# Designing a minibinder for a DUF4806 domain-containing protein

Target, from the melanogaster group: MEKRSERIRQRLRAAQLEENTKQAASNMALVNKVLLGGKAKNVPEDEAFPVSSDKDLVALELKISESEESKKRYIKAVTKLLKRNNLSKTIKSVMAEQLLCAYNISGRNGRKALKSFPQFFSVLIDCIGSLVGQQAAERALSHALGCVKNNANKKKKKTM

Starting binder: SPPPTPEEQAENRREAEPLIRVLREAQRARGESSEADLEQIRQGYVLNPISREVIASEVREYLAAQQ

A model of the two together, with the target as the first chain:
């Protein structure tokens, strides 16, 4: 009973984050329409990474969602970052360590959900899938996030 | 994150006004006018902490690019 209630609360928090993220992406698109007349900002993809905040994730989600051509460019850029080394090391080139520690895939255990950014999540899964096989991609991402969190805890002990 | 309290909403509303003025002037410079768009942006700023950060950042970048 108590475990079911906590899982329900975690799901509600993830749903709230997803809704706030959708509204923020819509607000960003509207601000850009007002400021730039709908002209997309021309930011090179390699300057977008690593993303370091929720605001950066919202901006990235909007950029990926602009077109299939944009999504393909981000897939190419992220794949180049991820294939340099094993995933637990290279994922930090895509998302800053402190941001990675705040997230997991589904938003369980007091963390935020990567699935709240469906276009960015799709890019991650496509890129990881091209490296380890699509059927293993989500498990590999989850494992890499766990490794990052474990290594971050070890760093705190060494620097304290 | 918890939603903003009434006190935070009031402060956010005050903070939004100079940002809305910049946005309104940008609309007018392109020969456009949509108070509905500006109101939607204001409500996002007031009520959604992620929107607040995003809107402030976009306007700040725009102003920096005007220099």
């Amino acid at each position: 009973m108590e475990k079911r209630s906590e899982r329900i609360r975690q799901r509600l928090r993830a749903a709230q984050l997803e809704e706030n993220t959708k509204q923020a992406a819509s607000n960003m698109a509207l601000v850009n329409k007002v400021l730039l007349g709908g002209k997309a900002k021309n930011v090179p993809e390699d300057e977008a990474f690593p993303v370091s905040s929720d605001k950066d994730l919202v901006a990235l989600e909007l950029k990926i969602s602009e077109s299939e051509e944009s999504k393909k460019r981000y897939i190419k850029a992220v794949t180049k970052l991820l294939k340099r080394n094993n995933l637990s090391k290279t994922i930090k080139s895509v998302m800053a360590e402190q941001l990675l520690c705040a997230y997991n895939i589904s938003g369980r255990n007091g963390r935020k959900a990567l699935k709240s950014f469906p276009q960015f999540f799709s890019v991650l899964i496509d890129c990881i899938g091209s490296l380890v096989g699509q059927q293993a991609a989500e498990r590999a991402l989850s494992h890499a996030l766990g490794c990052v969190k474990n290594n971050a805890n070890k760093k705190k002990k060494k620097t304290m | 994150s918890p939603p903003p309290t009434p006190e935070e909403q009031a402060e956010n509303r005050r903070e939004a006004e100079p940002l809305i003025r910049v946005l309104r002037e940008a609309q007018r410079a392109r020969g456009e006018s949509s108070e509905a768009d500006l109101e939607q942006i204001r409500q996002g700023y007031v009520l959604n902490p992620i929107s607040r950060e995003v809107i402030a950042s976009e306007v700040r970048e725009y102003l920096a690019a005007q220099q």

Every structure and outcome here is a computed prediction, with no binding measured.

## Contacts along the target helix

Trial 1: Binder Leu38 grazes target Val34, and binder Gln40 rests on target Leu30. What does Leu38→Ile + Gln40→His do?

Prediction: The pair is predicted to be harmless but brings no gain, so the starting design remains the current lead. Both replacements keep the old contacts.

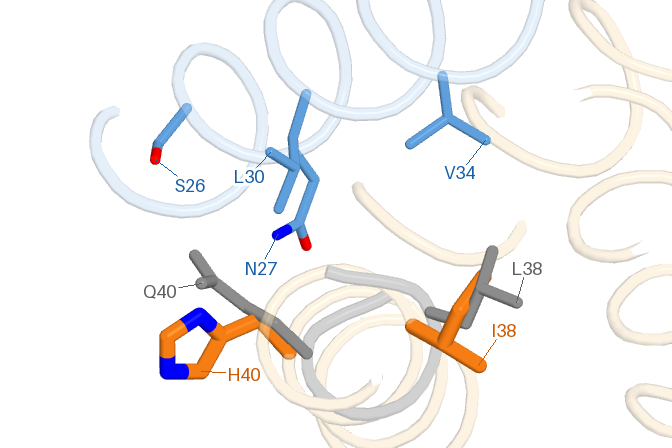
Leu38→Ile + Gln40→His near target Leu30 and Val34, with old side chains gray, new ones orange and target residues blue. The close-ups each come from a single predicted structure, whose polar contacts are dashed; the text counts only contacts that most of the models share.

Trial 2: What follows from Pro6→Glu + Gln27→Leu + Ile50→Met? Binder Pro6 has no stable contact, Gln27 touches target Val34, and Ile50 meets target Asn20 and Ala24.

Prediction: Predicted affinity increases, and this becomes the current lead. Leu27 keeps its predecessor's contact, while Met50 reaches target Thr21, Ala24, Val58 and Phe117. Flexible methionine may fill this largely nonpolar patch better, though its effect is not isolated.

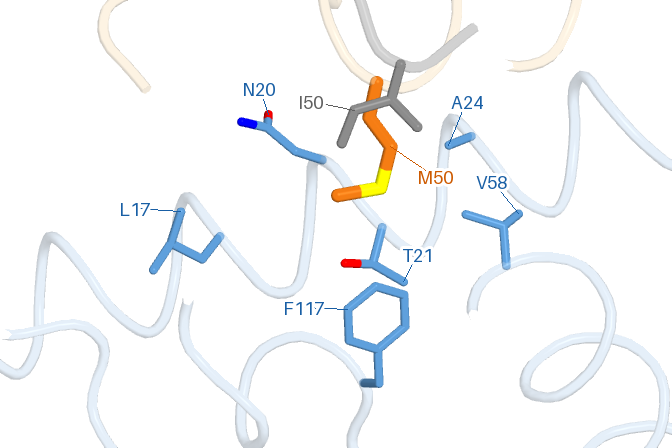
Ile50→Met beside target Thr21, Ala24, Val58 and Phe117.

Trial 3: Binder Ser51 hydrogen-bonds to target Asn27, while Glu58 forms salt bridges with target Lys41 and Lys55. How does Ser51→Asn + Glu58→Gln fare?

Prediction: The variant is far less likely to bind, by the model. Asn51 touches target Ala24 and Asn27 without the hydrogen bond. Neutral Gln58 hydrogen-bonds to target Asn32 and the Met28 backbone, perhaps a poor exchange for salt bridges.

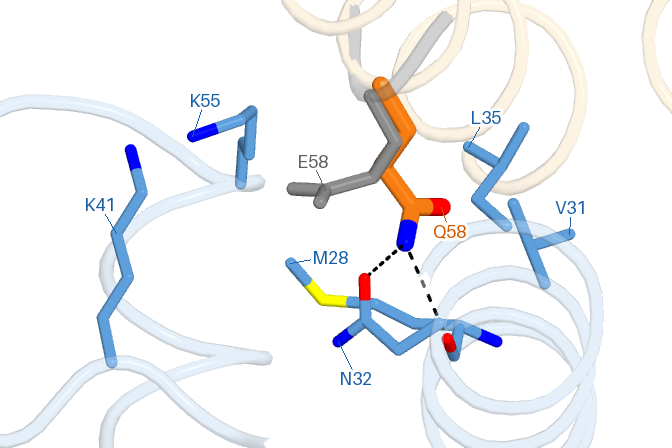
Glu58→Gln among target Met28, Asn32, Lys41 and Lys55.

Trial 4: Binder Leu23 and Leu27 lie against target Val34, the former also against target Leu35. What about Leu23→Trp + Leu27→Phe?

Prediction: Predicted affinity decreases sharply. The rings retain those contacts and Trp23 adds target Val31, but binder Ala26 and Arg30 lose their hold on target Leu35. The bulk may displace neighbors.

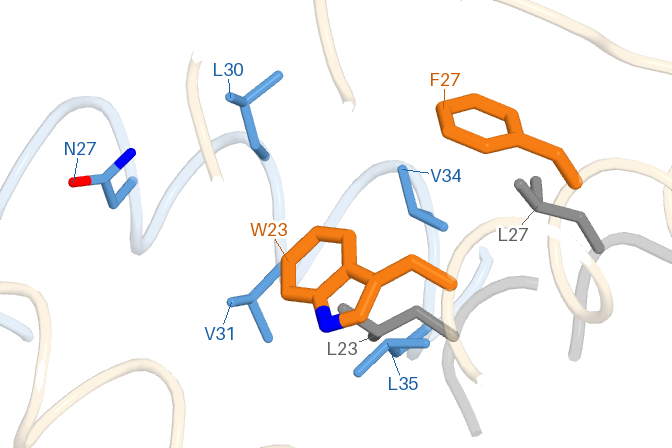
Leu23→Trp + Leu27→Phe beside target Val31, Val34 and Leu35.

## Outlying positions and the target lysines

Trial 5: Neither binder Pro2, in a loop, nor Val46, in helix 2, touches the target consistently. What does Pro2→Glu + Val46→Met do?

Prediction: The pair is predicted to be helpful and joins the current lead. Neither new residue makes a lasting contact, so the interface offers no explanation.

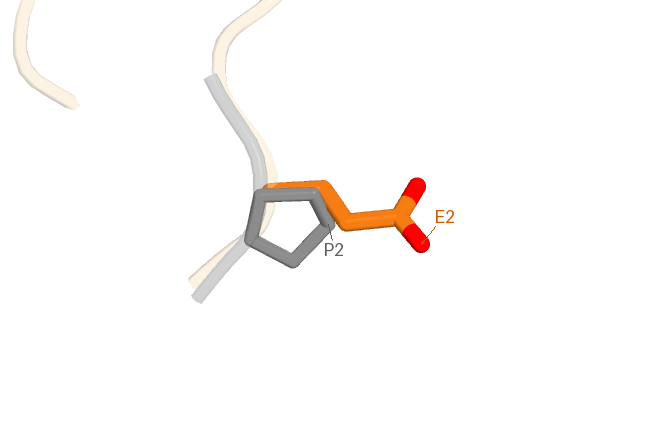
Pro2→Glu, with no target residue close enough to draw.

Trial 6: Binder Ser57 leans on target Lys55, and Glu58 meets target Val31, Lys41 and Lys55. What comes of Ser57→Asn + Glu58→Asp?

Prediction: Predicted affinity decreases greatly. Asn57 only brushes target Lys55, and Asp58 keeps just the salt bridge to that lysine. Aspartate preserves the charge but probably lacks the reach.

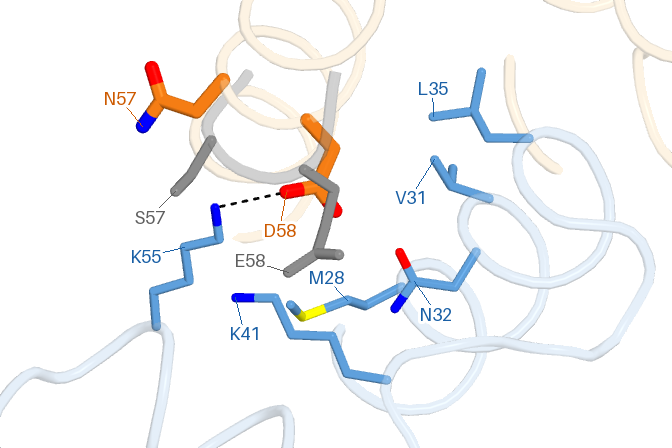
Ser57→Asn + Glu58→Asp near target Val31, Lys41 and Lys55.

Trial 7: Binder Ile55 sits against target Asn27 and Val31, a helical turn from Glu58 and its salt bridges. How does Ile55→Tyr + Glu58→Trp fare?

Prediction: These mutations are predicted to be very harmful, leaving the binder's placement uncertain. Crowding by the rings and loss of the negative charge are both plausible causes.

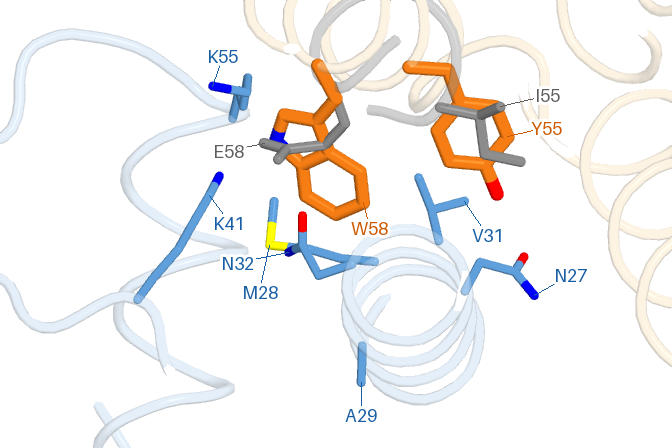
Ile55→Tyr + Glu58→Trp overlaid on the earlier pose, near target Asn27, Val31, Lys41 and Lys55.

## Around target Asn27 and Asn20

Trial 8: What happens with Leu23→Val + Gln40→Arg + Ile41→Leu? Binder Leu23 contacts target Val34 and Leu35, Gln40 target Leu30, and Ile41 target Leu30 and Val31.

Prediction: This design is more likely to bind, by the model, and becomes the current lead. Val23 keeps only target Val34, Arg40 skims target Asn27, and Leu41 adds that asparagine to the old contacts. Leucine's shape may fit better, but the credit belongs to the set.

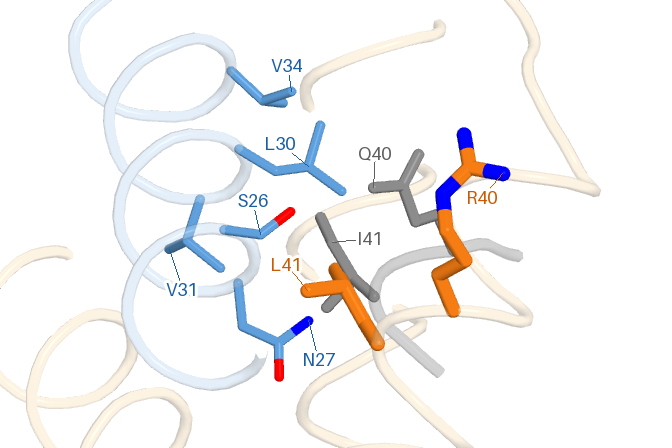
Gln40→Arg + Ile41→Leu beside target Asn27, Leu30 and Val31.

Trial 9: Binder Ser51 hydrogen-bonds to target Asn27, and Val54 nestles among target Met28, Lys55 and Val58. What about Ser51→Asn + Val54→Met?

Prediction: Predicted affinity decreases steeply, and no reliable binding arrangement emerges. Both side chains grow, suggesting limited room on this face of binder helix 3.

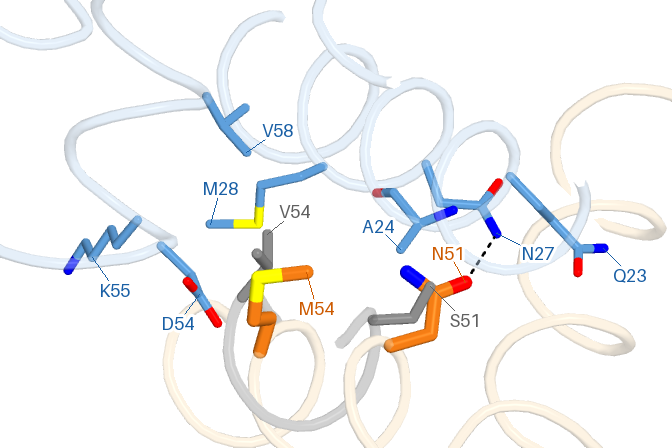
Ser51→Asn + Val54→Met near target Asn27, Met28 and Val58.

Trial 10: What does Gly44→Asn + Ile55→Glu + Glu58→Lys do? Binder Gly44 grazes target Gln23 and Asn27, Ile55 touches target Asn27, and Glu58 pairs with target Lys41 and Lys55.

Prediction: The combination is predicted to be very harmful, and the model cannot place it confidently. Lys58 would probably repel the target lysines, while Glu55 may bury a charge.

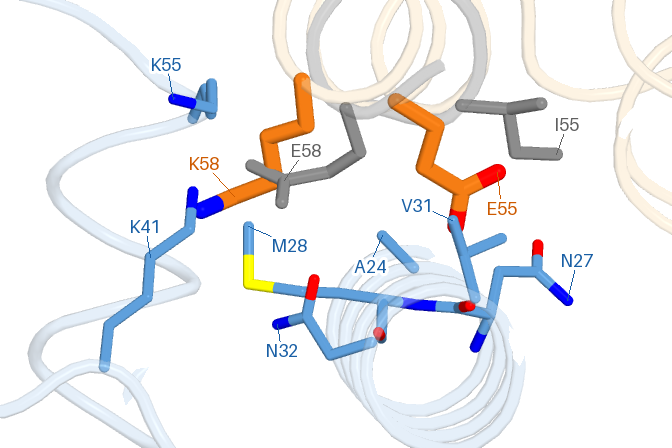
Ile55→Glu + Glu58→Lys overlaid on the earlier pose, near target Asn27, Lys41 and Lys55.

Trial 11: Binder loop residue Asn48 hydrogen-bonds to target Gln23 and the Asn20 backbone, while binder Glu53 lies near the like-charged target Asp54. How does Asn48→Ser + Glu53→Trp fare?

Prediction: It is much less likely to bind, by the model. Trp53 settles against target Lys55, but Ser48 scarcely reaches target Gln23. The lost hydrogen bonds may outweigh any relief from repulsion.

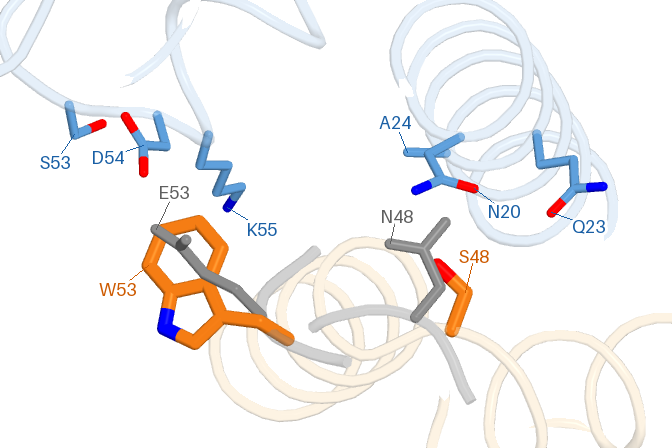
Asn48→Ser + Glu53→Trp near target Asn20, Gln23, Asp54 and Lys55.

## Charged contacts and nonpolar patches

Trial 12: What follows from Val23→Ile + Val54→Tyr + Glu61→Val? Binder Val23 touches target Val34, Val54 meets target Met28, Lys55 and Val58, and Glu61 bridges target Lys41 and Lys55.

Prediction: Predicted affinity decreases substantially. Ile23 keeps the same contact, Tyr54 trades target Val58 for Val31, and Val61 cannot form salt bridges. Lost charge pairing and tyrosine's bulk could both contribute.

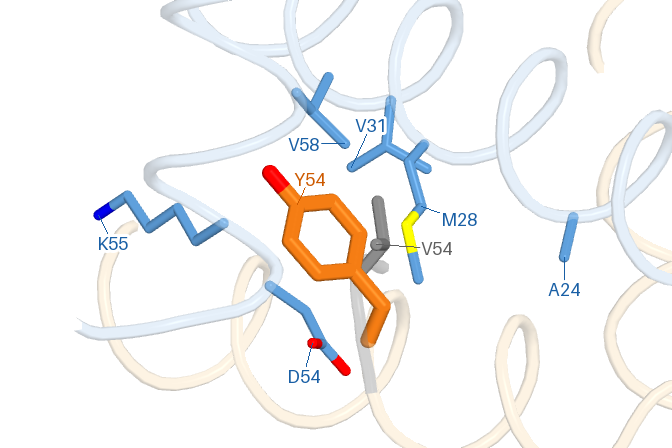
Val54→Tyr among target Met28, Val31, Lys55 and Val58.

Trial 13: Binder Arg30 hydrogen-bonds to the target Lys33 backbone, Glu53 neighbors target Asp54, and Glu58 engages target Lys41 and Lys55. What about Arg30→Val + Glu53→Asp + Glu58→Asp?

Prediction: The set is predicted to be very harmful and yields no dependable pose. Valine's side chain cannot donate a hydrogen bond, and Asp58 may again fall short.

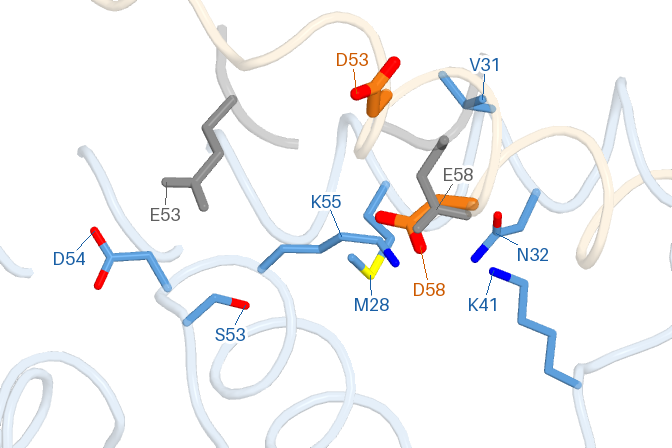
Glu53→Asp + Glu58→Asp overlaid on the earlier pose, near target Lys41, Asp54 and Lys55.

Trial 14: Binder Arg30 holds the target Lys33 backbone, and Met50 contacts target Thr21, Ala24, Asp54, Val58 and Phe117. What does Arg30→Met + Met50→Lys do?

Prediction: Predicted affinity decreases sharply. Met30 rests on target Val34 without the hydrogen bond, and Lys50 retains only target Thr21. A charged tip probably suits this mostly nonpolar patch poorly.

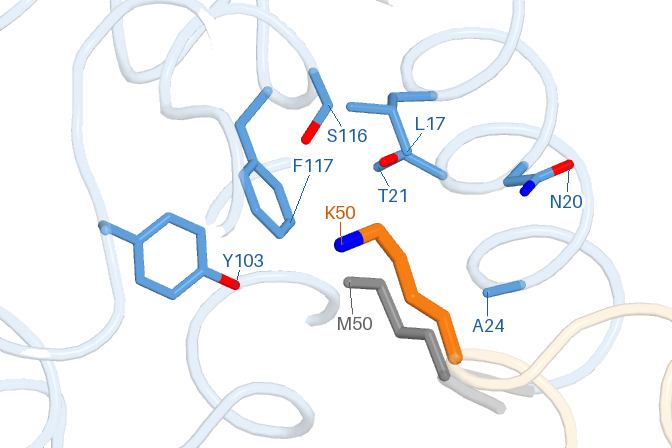
Met50→Lys beside target Thr21, Ala24 and Phe117.

Trial 15: Binder Leu27, Arg30 and Tyr62 contact target Val34, Lys33 and Leu35, respectively. How does Leu27→Ile + Arg30→Met + Tyr62→Asp fare?

Prediction: The variant is far less likely to bind, by the model, and its position is unresolved. Losing arginine's hydrogen bond and putting a charge beside a target leucine may both be costly.

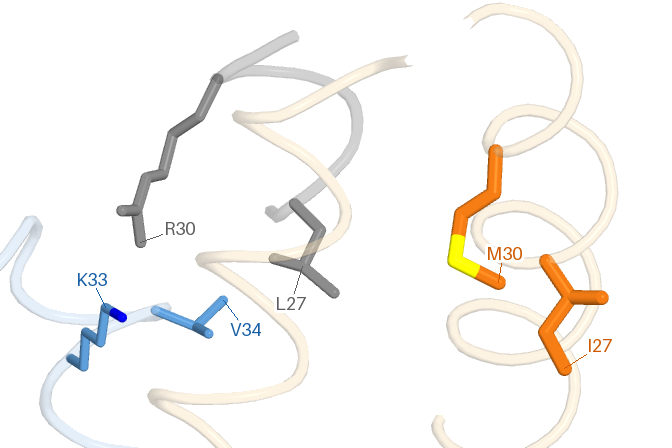
Leu27→Ile + Arg30→Met overlaid on the earlier pose, near target Lys33 and Val34.

Trial 16: What comes of Val23→Lys + Leu41→Tyr + Tyr62→Glu? Binder Val23 touches target Val34, Leu41 target Asn27, Leu30 and Val31, and Tyr62 target Leu35.

Prediction: Together they are predicted to be very harmful, with no trustworthy complex to inspect. Charges facing nonpolar residues and a ring in leucine's space are likely difficulties.

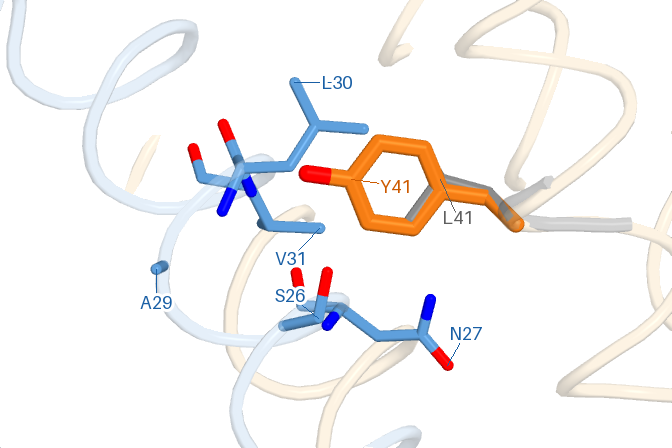
Leu41→Tyr overlaid on the earlier pose, near target Asn27, Leu30 and Val31.

## Where the helices meet

Trial 17: Binder Ser1 brushes target Arg13 and Gly110, while Ser51 hydrogen-bonds to target Asn27. What does Ser1→Thr + Ser51→Thr do?

Prediction: Predicted affinity decreases greatly. Thr1 still grazes target Arg13 and Thr51 keeps the hydrogen bond, but binder Met50, Val54 and Ile55 lose target Val58, Lys55 and Asn27, respectively. The added methyl at 51 may nudge helix 3 aside.

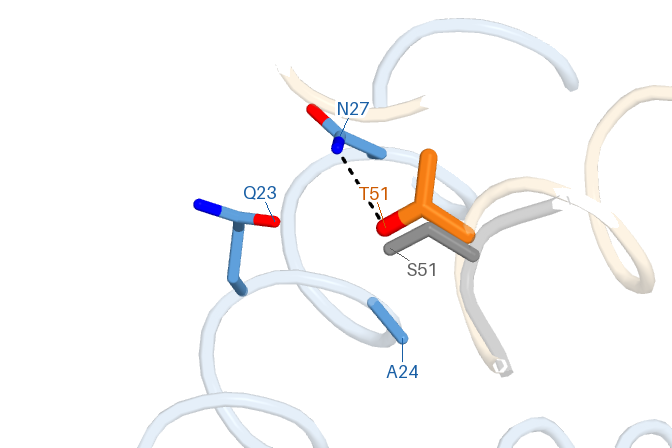
Ser51→Thr beside target Gln23, Ala24 and Asn27.

Trial 18: What about Leu41→Ile + Gly44→Ala + Val54→Ile? Binder Leu41 meets target Asn27, Leu30 and Val31, Gly44 skims target Gln23 and Asn27, and Val54 touches target Met28, Lys55 and Val58.

Prediction: This design is much less likely to bind, by the model. Ile41 swaps target Asn27 for Val34, Ala44 presses on target Asn27, and Ile54 swaps target Lys55 for Ala24. Binder Asn48 also loses packing, suggesting that small additions shift the fit.

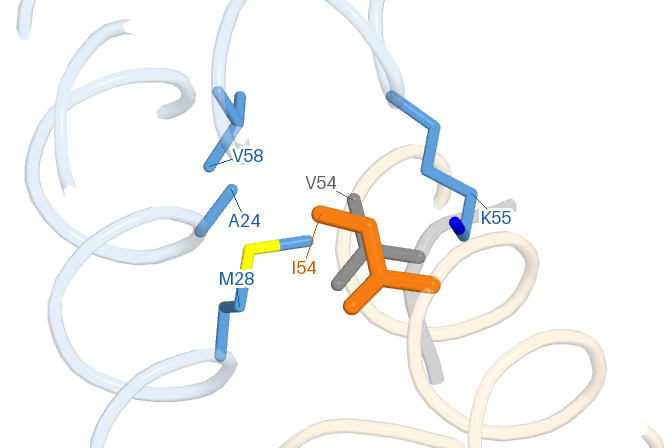
Val54→Ile among target Ala24, Met28, Lys55 and Val58.

Trial 19: Binder Ala26 lightly contacts target Val34 and Leu35, and Ile55 rests on target Asn27. How does Ala26→Val + Ile55→Leu fare?

Prediction: Predicted affinity decreases steeply. Val26 sits more firmly on the same partners, but Leu55 only grazes target Val31, and binder Met50, Val54 and Glu58 each lose some packing. Isoleucine's shape may help seat helix 3.

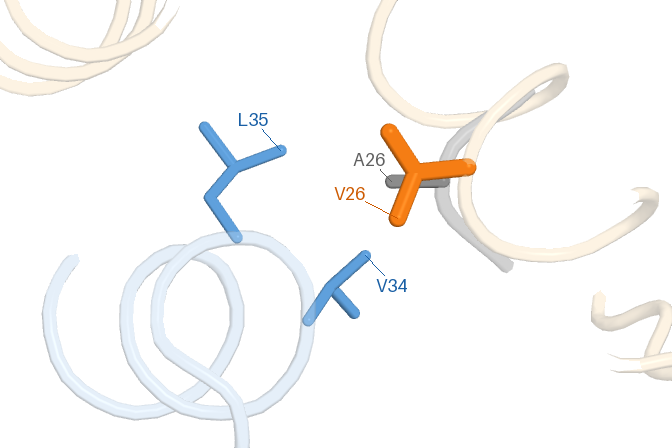
Ala26→Val beside target Val34 and Leu35.

## The whole interface

The best design comes from trial 8 and also carries the mutations of trials 2 and 5. Its predicted affinity is far above the starting binder's, and its interface is modelled with confidence.

Final binder: SEPPTEEEQAENRREAEPLIRVVREALRARGESSEADLERLRQGYMLNPMSREVIASEVREYLAAQQ

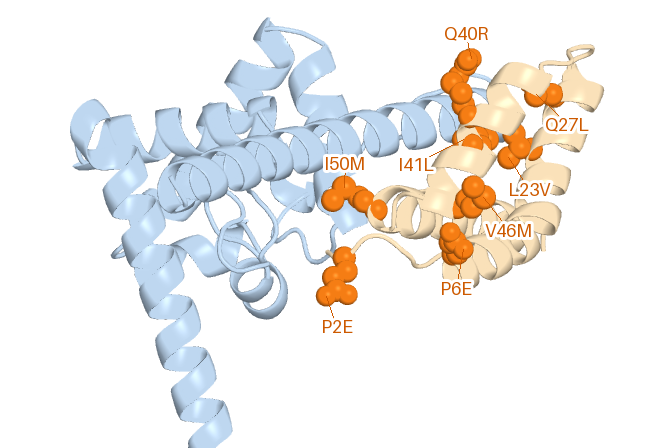
The final complex, with the target pale blue, the binder pale orange and side chains changed from the start as orange spheres.

The predictions favor nonpolar binder residues along the target helix: Val23 and Leu27 on target Val34, Leu41 on target Leu30 and Val31, and aromatic Tyr62 on target Leu35. They also favor a flexible Met50 reaching target Val58 and Phe117. Among the binder's polar residues, they favor Asn48, Ser51 and Arg30 for hydrogen bonds, and the long acidic Glu58 and Glu61 opposite target Lys41 and Lys55.

Because mutations came in groups, each preference is an inference. The predictions argue against enlarging binder Ser51 or Val54, reshaping Ile55, putting charges on the nonpolar contacts, and shortening Glu58 or removing its negative charge.